Designing a minibinder for formylmethanofuran dehydrogenase subunit C

The target is molybdenum-containing formylmethanofuran dehydrogenase 1 subunit C, from Archaea.

Target sequence: MSGGKILIDGNARSQLGGGITGGEIVVRRNVENFCGIRQGGGTILVKGSAVRGVGAEMNAGTVAVCGEIKQFTPGFVETGRENNPKLGENQLVGCFTKFAGDYAISKNPKGILYALDNNIVDNRGR

Starting binder: QPLRVVVDPKRQTIYLSGKFSPAEARAALKDAVRELRKGKGEIIVVVNEDISADLVAVIREALN

Predicted starting complex, target first:
Amino acid sequence: MSGGKILIDGNARSQLGGGITGGEIVVRRNVENFCGIRQGGGTILVKGSAVRGVGAEMNAGTVAVCGEIKQFTPGFVETGRENNPKLGENQLVGCFTKFAGDYAISKNPKGILYALDNNIVDNRGR
Amino acid sequence: QPLRVVVDPKRQTIYLSGKFSPAEARAALKDAVRELRKGKGEIIVVVNEDISADLVAVIREALN
Repeated sequence: MSGGKILIDGNARSQLGGGITGGEIVVRRNVENFCGIRQGGGTILVKGSAVRGVGAEMNAGTVAVCGEIKQFTPGFVETGRENNPKLGENQLVGCFTKFAGDYAISKNPKGILYALDNNIVDNRGR
Repeated sequence: QPLRVVVDPKRQTIYLSGKFSPAEARAALKDAVRELRKGKGEIIVVVNEDISADLVAVIREALN
């Protein structure tokens, strides 16, 4: 998908938005595994939770998860925090931690992951 | 619930609800997208159900 907008009022299954190069996908509820896998552009916004593999192998574009991420994707590195970020046409509310990735596939990846601070469940700091 | 399709040219929006297969979605979206491309602006697809990645891929393909 290189353009257009998809609004999903329900949940989405594994690999939502995999490989998109443009456009927007908004999920009002939860996703499963590998949301944004191999994403090369565009914006994915998840209002609910995700399980694991968010942004796996992404090289560009943006994914935001407003709910819990049960298992964080290892190749993402924290780059800062941003209050109330605007992602395309979507105005988010809250303090988000920004991550760059996926470093598993590139030394200079252009993928961006936003995660809401007070909902992060992350095995890396355990 | 069978597939329900509502096309709103004023909002450039296609509303999909009910249970449907990839084939049903592809067929319905072909006609709906053709109709909305007579107008201006970005096409928006709203899905009022839980959805699989396969069905999202069909919608993505139709919007190209």

No affinity was measured, and every structure and outcome here is a prediction.

Step 1. Problem: What does V45L+E49D do to the starting design? Solution: It is predicted to bind much more weakly. In the binder's third strand, L45 keeps valine's backbone hydrogen bonds with target K5 and L7. Loop residue D49, like the glutamate before it, only grazes the target. The contacts do not explain the drop, and the starting design remains the incumbent.

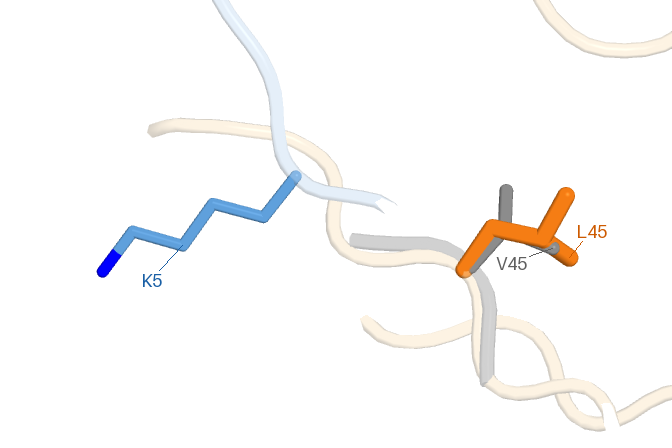
V45L beside target K5, with the old side chain gray, the new one orange and target residues blue. Throughout, dashed lines are the polar contacts of just the one model drawn; the description keeps to bonds found in a majority of the models.

Step 2. Problem: How does A53G, in the binder's second helix, fare? Solution: Computed binding goes up. Alanine rested against target Q15, whereas glycine only brushes the target loop from R13 to L16. Removing the methyl group may let the helix settle more comfortably beside that loop. This design becomes the incumbent.

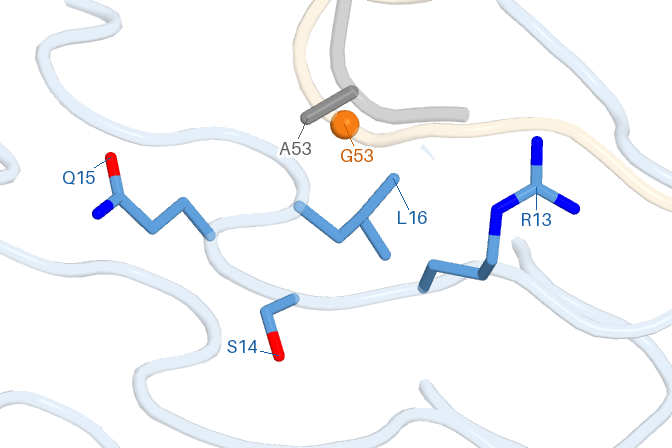
A53G with target R13, S14, Q15 and L16.

Step 3. Problem: What follows from I44Y+R60T? Solution: Predicted affinity is far lower. Strand residue Y44 still lies against target K5 and adds a hydrogen bond to it. On the helix, arginine reached target M1 and I20, but the shorter threonine reaches only M1. Lost nonpolar contact could matter, though the two edits cannot be separated.

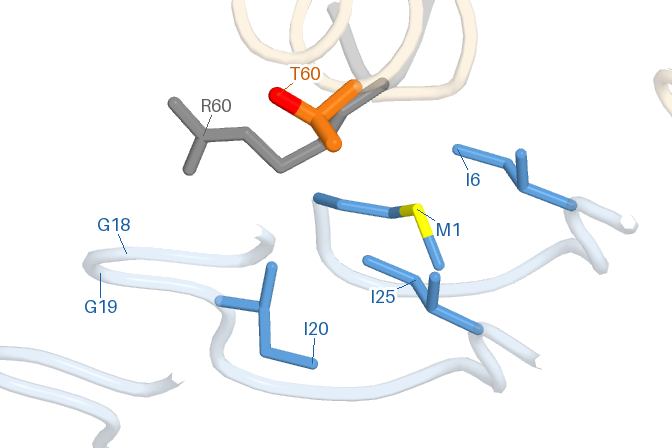
R60T with target residues including M1, I6 and I20.

Step 4. Problem: What is the effect of I51Q+G53D? Solution: The predicted effect is strongly negative. In the binder's loop, Q51 still touches target I8 and pairs with N11, but loses the backbone hydrogen bond to R13. D53 gains contact with target R13 and S14, including a hydrogen bond to the S14 backbone. A polar group beside I8, or crowding at position 53, may outweigh those gains.

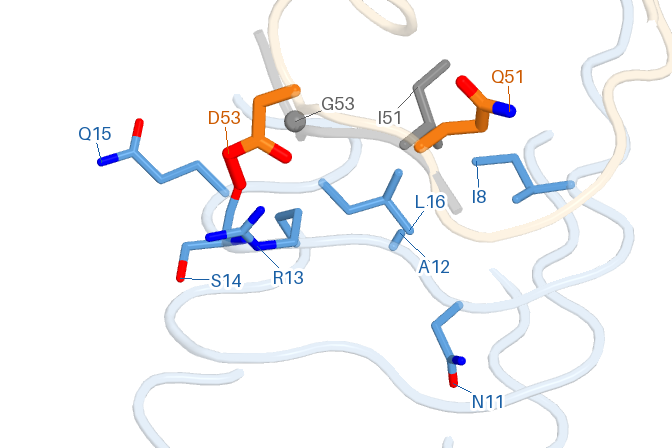
I51Q+G53D with target I8 and the loop from N11 to L16.

Step 5. Problem: How does I51V+R60K compare with the incumbent? Solution: It is predicted to bind more weakly. V51 retains isoleucine's contacts and adds target A12, while K60 retains target M1 and I20 and hydrogen-bonds to the G18 backbone. Elsewhere, binder V47 loses target I8 and binder L63 loses target I6. Even chemically similar replacements may disturb neighboring packing.

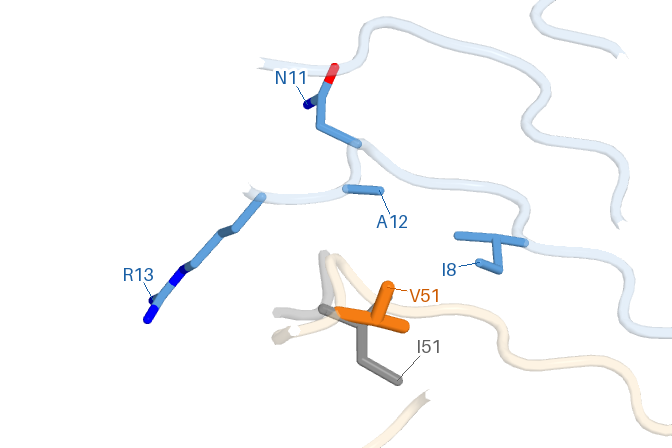
I51V with target I8, N11, A12 and R13.

Step 6. Problem: What happens with the charge reversal E42R? Solution: Predicted affinity is about the same. This loop glutamate hydrogen-bonded to the target G4 backbone and sat near the like-charged target E89. Arginine gives up that bond but touches target K5 and forms a salt bridge with target E24. The changes may cancel, and the incumbent stays.

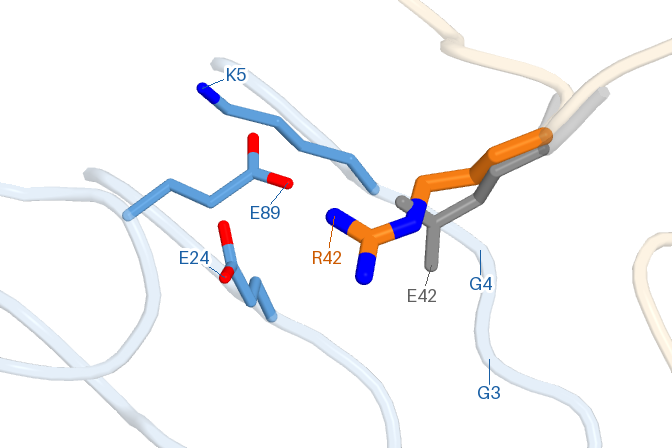
E42R with target G4, K5, E24 and E89 among the residues drawn.

Step 7. Problem: Where does V45W+R60L leave the design? Solution: Computed binding goes down sharply. W45 preserves the strand pairing and now presses on target I6, while binder L63 loses its contact there. L60 keeps target M1 but not I20. The large tryptophan ring may displace the helix, although the leucine edit could also be responsible.

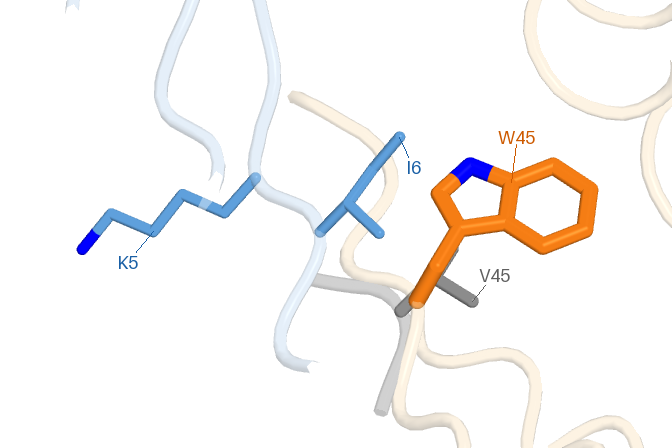
V45W with target K5 and I6.

Step 8. Problem: What comes of S52G+I59P? Solution: Predicted affinity is much lower, and the complex cannot be modelled with confidence. Previously, binder S52 skimmed target R13 and binder I59 lay against target I6. Proline lacks the backbone NH that a helix needs, and glycine makes a loop more flexible, so a disrupted fold is plausible.

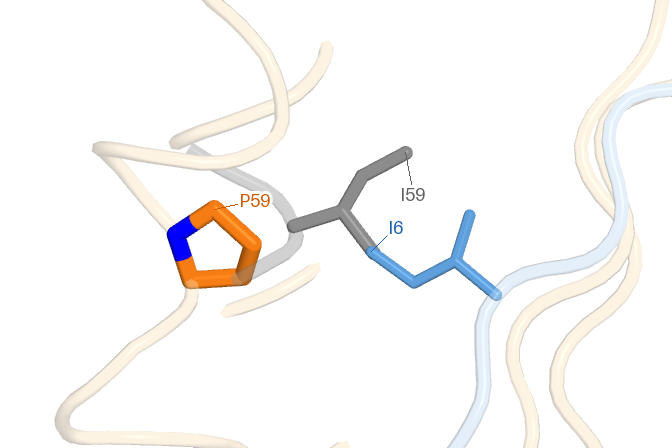
I59P with target I6.

Step 9. Problem: How does L63Y, near the end of the helix, perform? Solution: The binder is predicted to bind far more weakly. Leucine sat against target I6. Tyrosine instead meets target G3 and G4 and hydrogen-bonds to the K5 backbone. The larger, more polar ring apparently fits poorly where leucine did, and its new bond does not compensate.

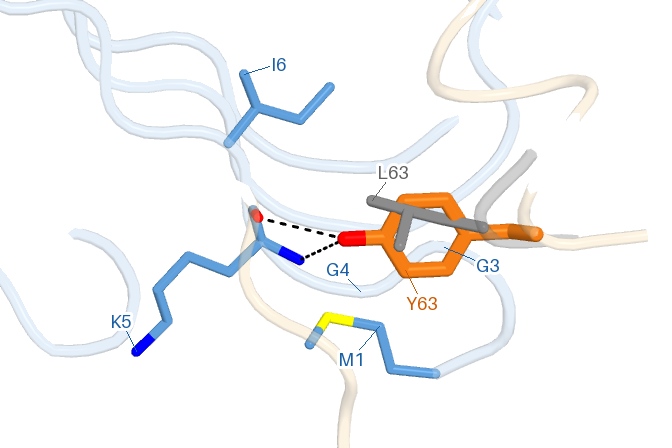
L63Y with target M1, G3, G4, K5 and I6.

Step 10. Problem: What does I44K do in the binder's strand? Solution: The predicted effect is negative. Lysine keeps isoleucine's contact with target K5 and also touches target L7. However, it brings a positive charge beside another lysine and replaces a branched residue well suited to strands, either of which could be costly.

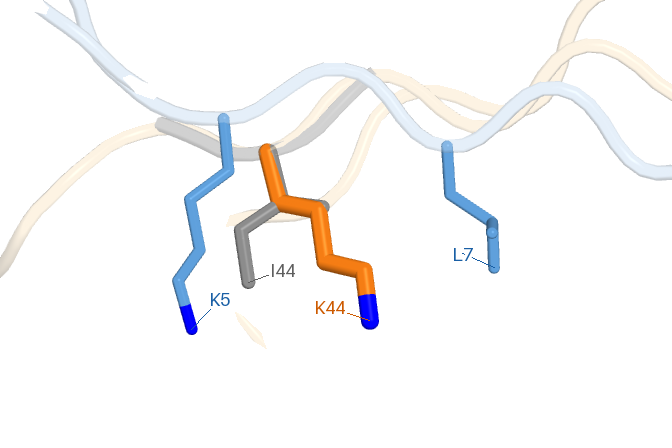
I44K with target K5 and L7.

Step 11. Problem: What is the result of E49R? Solution: Computed binding goes down. Both side chains make only glancing contact with target I8, G10 and N11, but binder V47 no longer rests on target I8. The effect may be indirect, since the contacts at position 49 offer no explanation.

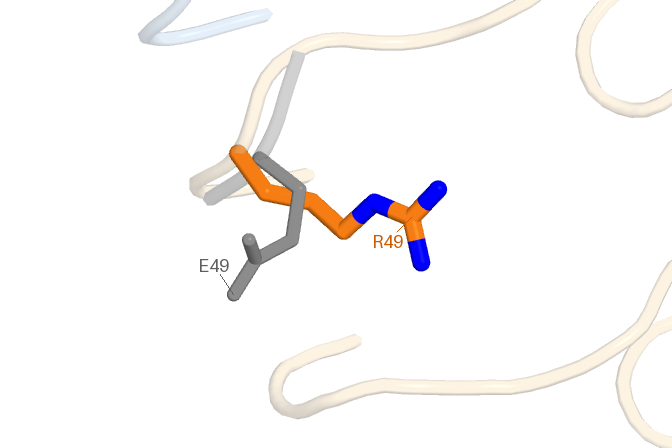
E49R, with no target residue near enough to be drawn.

Step 12. Problem: How does N48K+N64S turn out? Solution: The design is predicted to bind more tightly. Loop residue N48 hardly reached target D9, whereas lysine lies against it and forms a salt bridge. Terminal S64, like the asparagine, has little target contact, and binder R60 gains a hydrogen bond to the target G3 backbone. Charge pairing may help, but neither edit is tested alone. Both pass into the new incumbent.

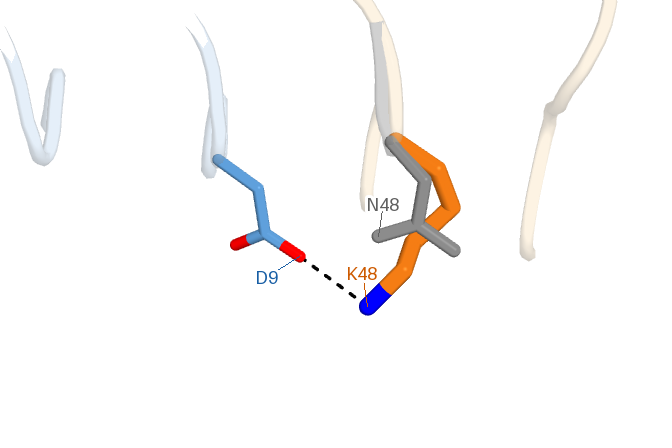
N48K with target D9.

Step 13. Problem: What changes with V45T+D50A? Solution: Predicted affinity is far lower. T45 maintains the strand pairing, but A50 loses aspartate's packing and hydrogen bonds with target N11. Binder K48 also packs less against target D9, and binder R60 loses its bond to target G3. Losing the N11 anchor is a plausible cause, as is making position 45 polar.

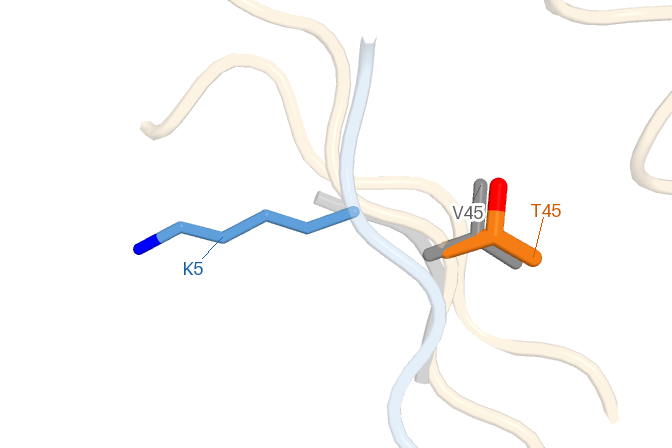
V45T with target K5.

Step 14. Problem: What about V46K? Solution: Computed binding is essentially unchanged, so the incumbent stays. Like valine, this strand lysine rests on target L7, presumably through its nonpolar stem. Binder K48 loses its packing and salt bridge with target D9, which cautions against crediting that bridge with the whole gain in step 12.

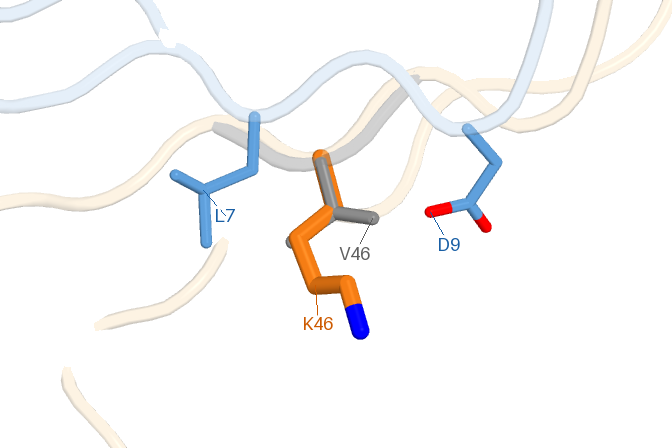
V46K with target L7 and D9.

Step 15. Problem: What does R60I do on its own? Solution: The design is predicted to bind more weakly. In the incumbent, arginine touches target I6 and I20 and hydrogen-bonds to the G3 backbone. Isoleucine keeps I20 and picks up M1 and G17, but gives up I6 and the bond. A short, purely nonpolar side chain seems an incomplete substitute.

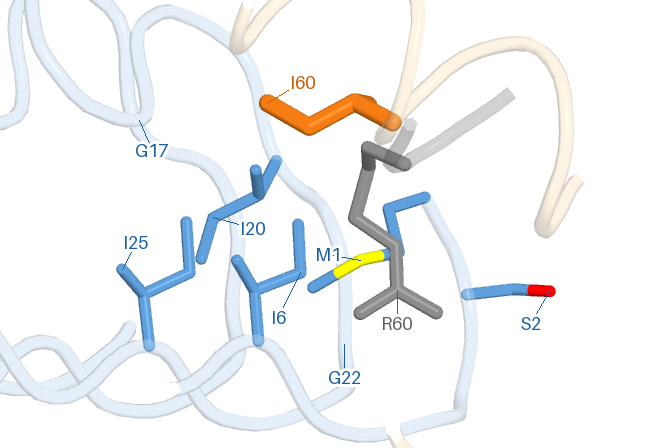
R60I with target residues including M1, I6, G17 and I20.

Step 16. Problem: How does the design respond to I51K? Solution: The predicted effect is large and negative. Isoleucine packed against target I8 and made backbone hydrogen bonds with N11 and R13, whereas lysine only grazes R13. Binder K48 also trades its target D9 contacts for backbone pairing with G10. A nonpolar side chain at 51 probably helps seat the whole loop.

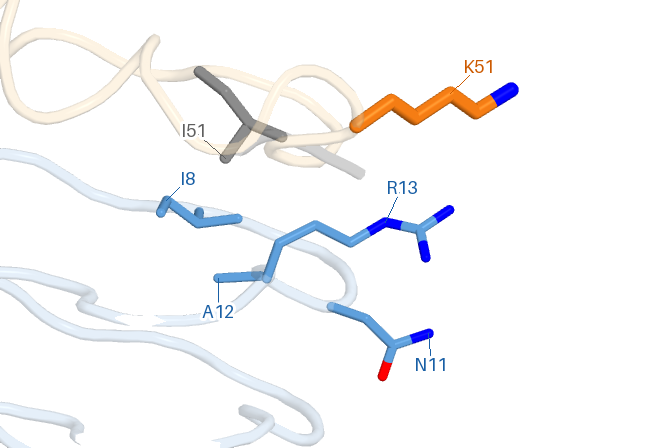
I51K with target I8, N11, A12 and R13.

Step 17. Problem: What does E49D+R60H bring? Solution: Predicted affinity holds roughly level, and the incumbent stays. Position 49 remains on the fringe of the interface. H60 keeps arginine's contacts with target I6 and I20, and its backbone partner is target G22 instead of G3, so histidine may serve a similar role. That E49D is tolerated here points toward V45L in step 1, although the surrounding design differs.

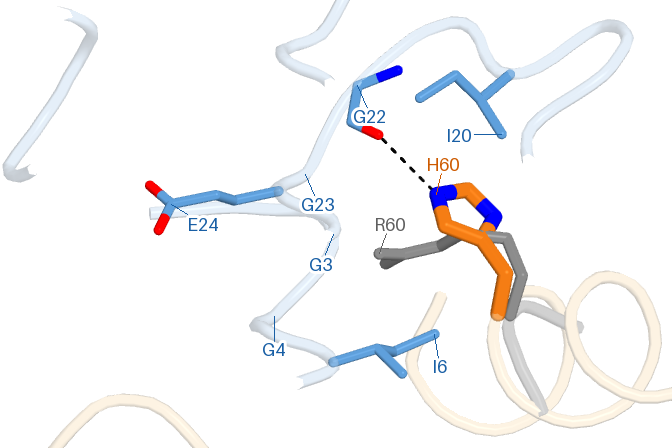
R60H with target residues including G3, I6, I20 and G22.

Step 18. Problem: What is the outcome of I59V? Solution: Computed binding goes down steeply. Valine still touches target I6, but binder L63 loses I6, binder V47 loses target I8, and binder R60 loses its bond to target G3. Removing just one carbon may shift how the helix sits against both the binder's strand and the target.

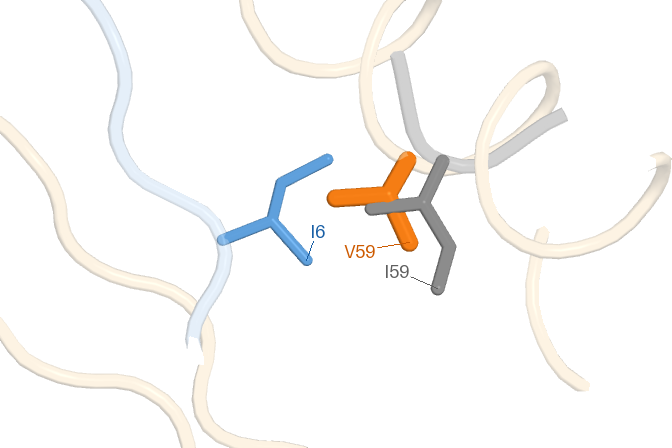
I59V with target I6.

The best design overall is the incumbent from step 12, carrying N48K+A53G+N64S. It is predicted to bind much more tightly than the starting design, and its interface is modelled with confidence.

Final binder: QPLRVVVDPKRQTIYLSGKFSPAEARAALKDAVRELRKGKGEIIVVVKEDISGDLVAVIREALS

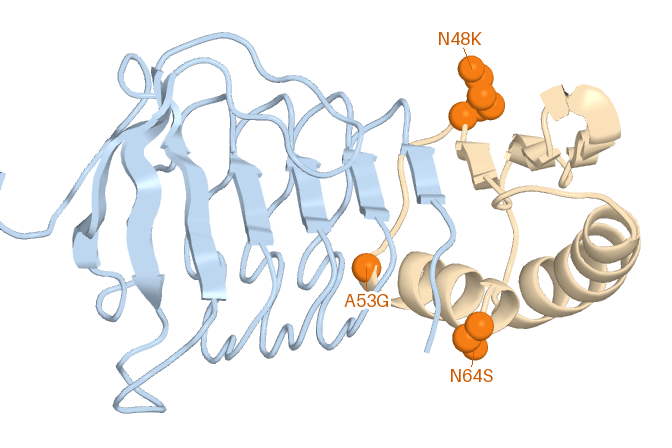
The final complex, with the target pale blue, the binder pale orange and side chains changed from the start as orange spheres.

For this target, the predictions favor a binder that extends its sheet, with the backbones of binder I43, V45 and V47 pairing with target K5, L7 and D9. They favor isoleucine at 44 and probably valine at 45, though every replacement at 45 comes with another edit. In the following loop, binder D50 hydrogen-bonds to target N11, I51 covers target I8, and K48 offers a possibly useful charge opposite target D9.

Along the binder's helix, the predictions favor glycine at 53 and closely fitting aliphatic side chains: V56 meets target L16, while I59 and L63 meet target I6. Position 60 appears to suit arginine or histidine, which can combine packing on target I6 and I20 with a hydrogen bond. Binder positions 42 and 46 tolerate a positive charge. The predictions argue against one at 44, 49 or 51, against shortening or putting proline at 59, and against tyrosine at 63.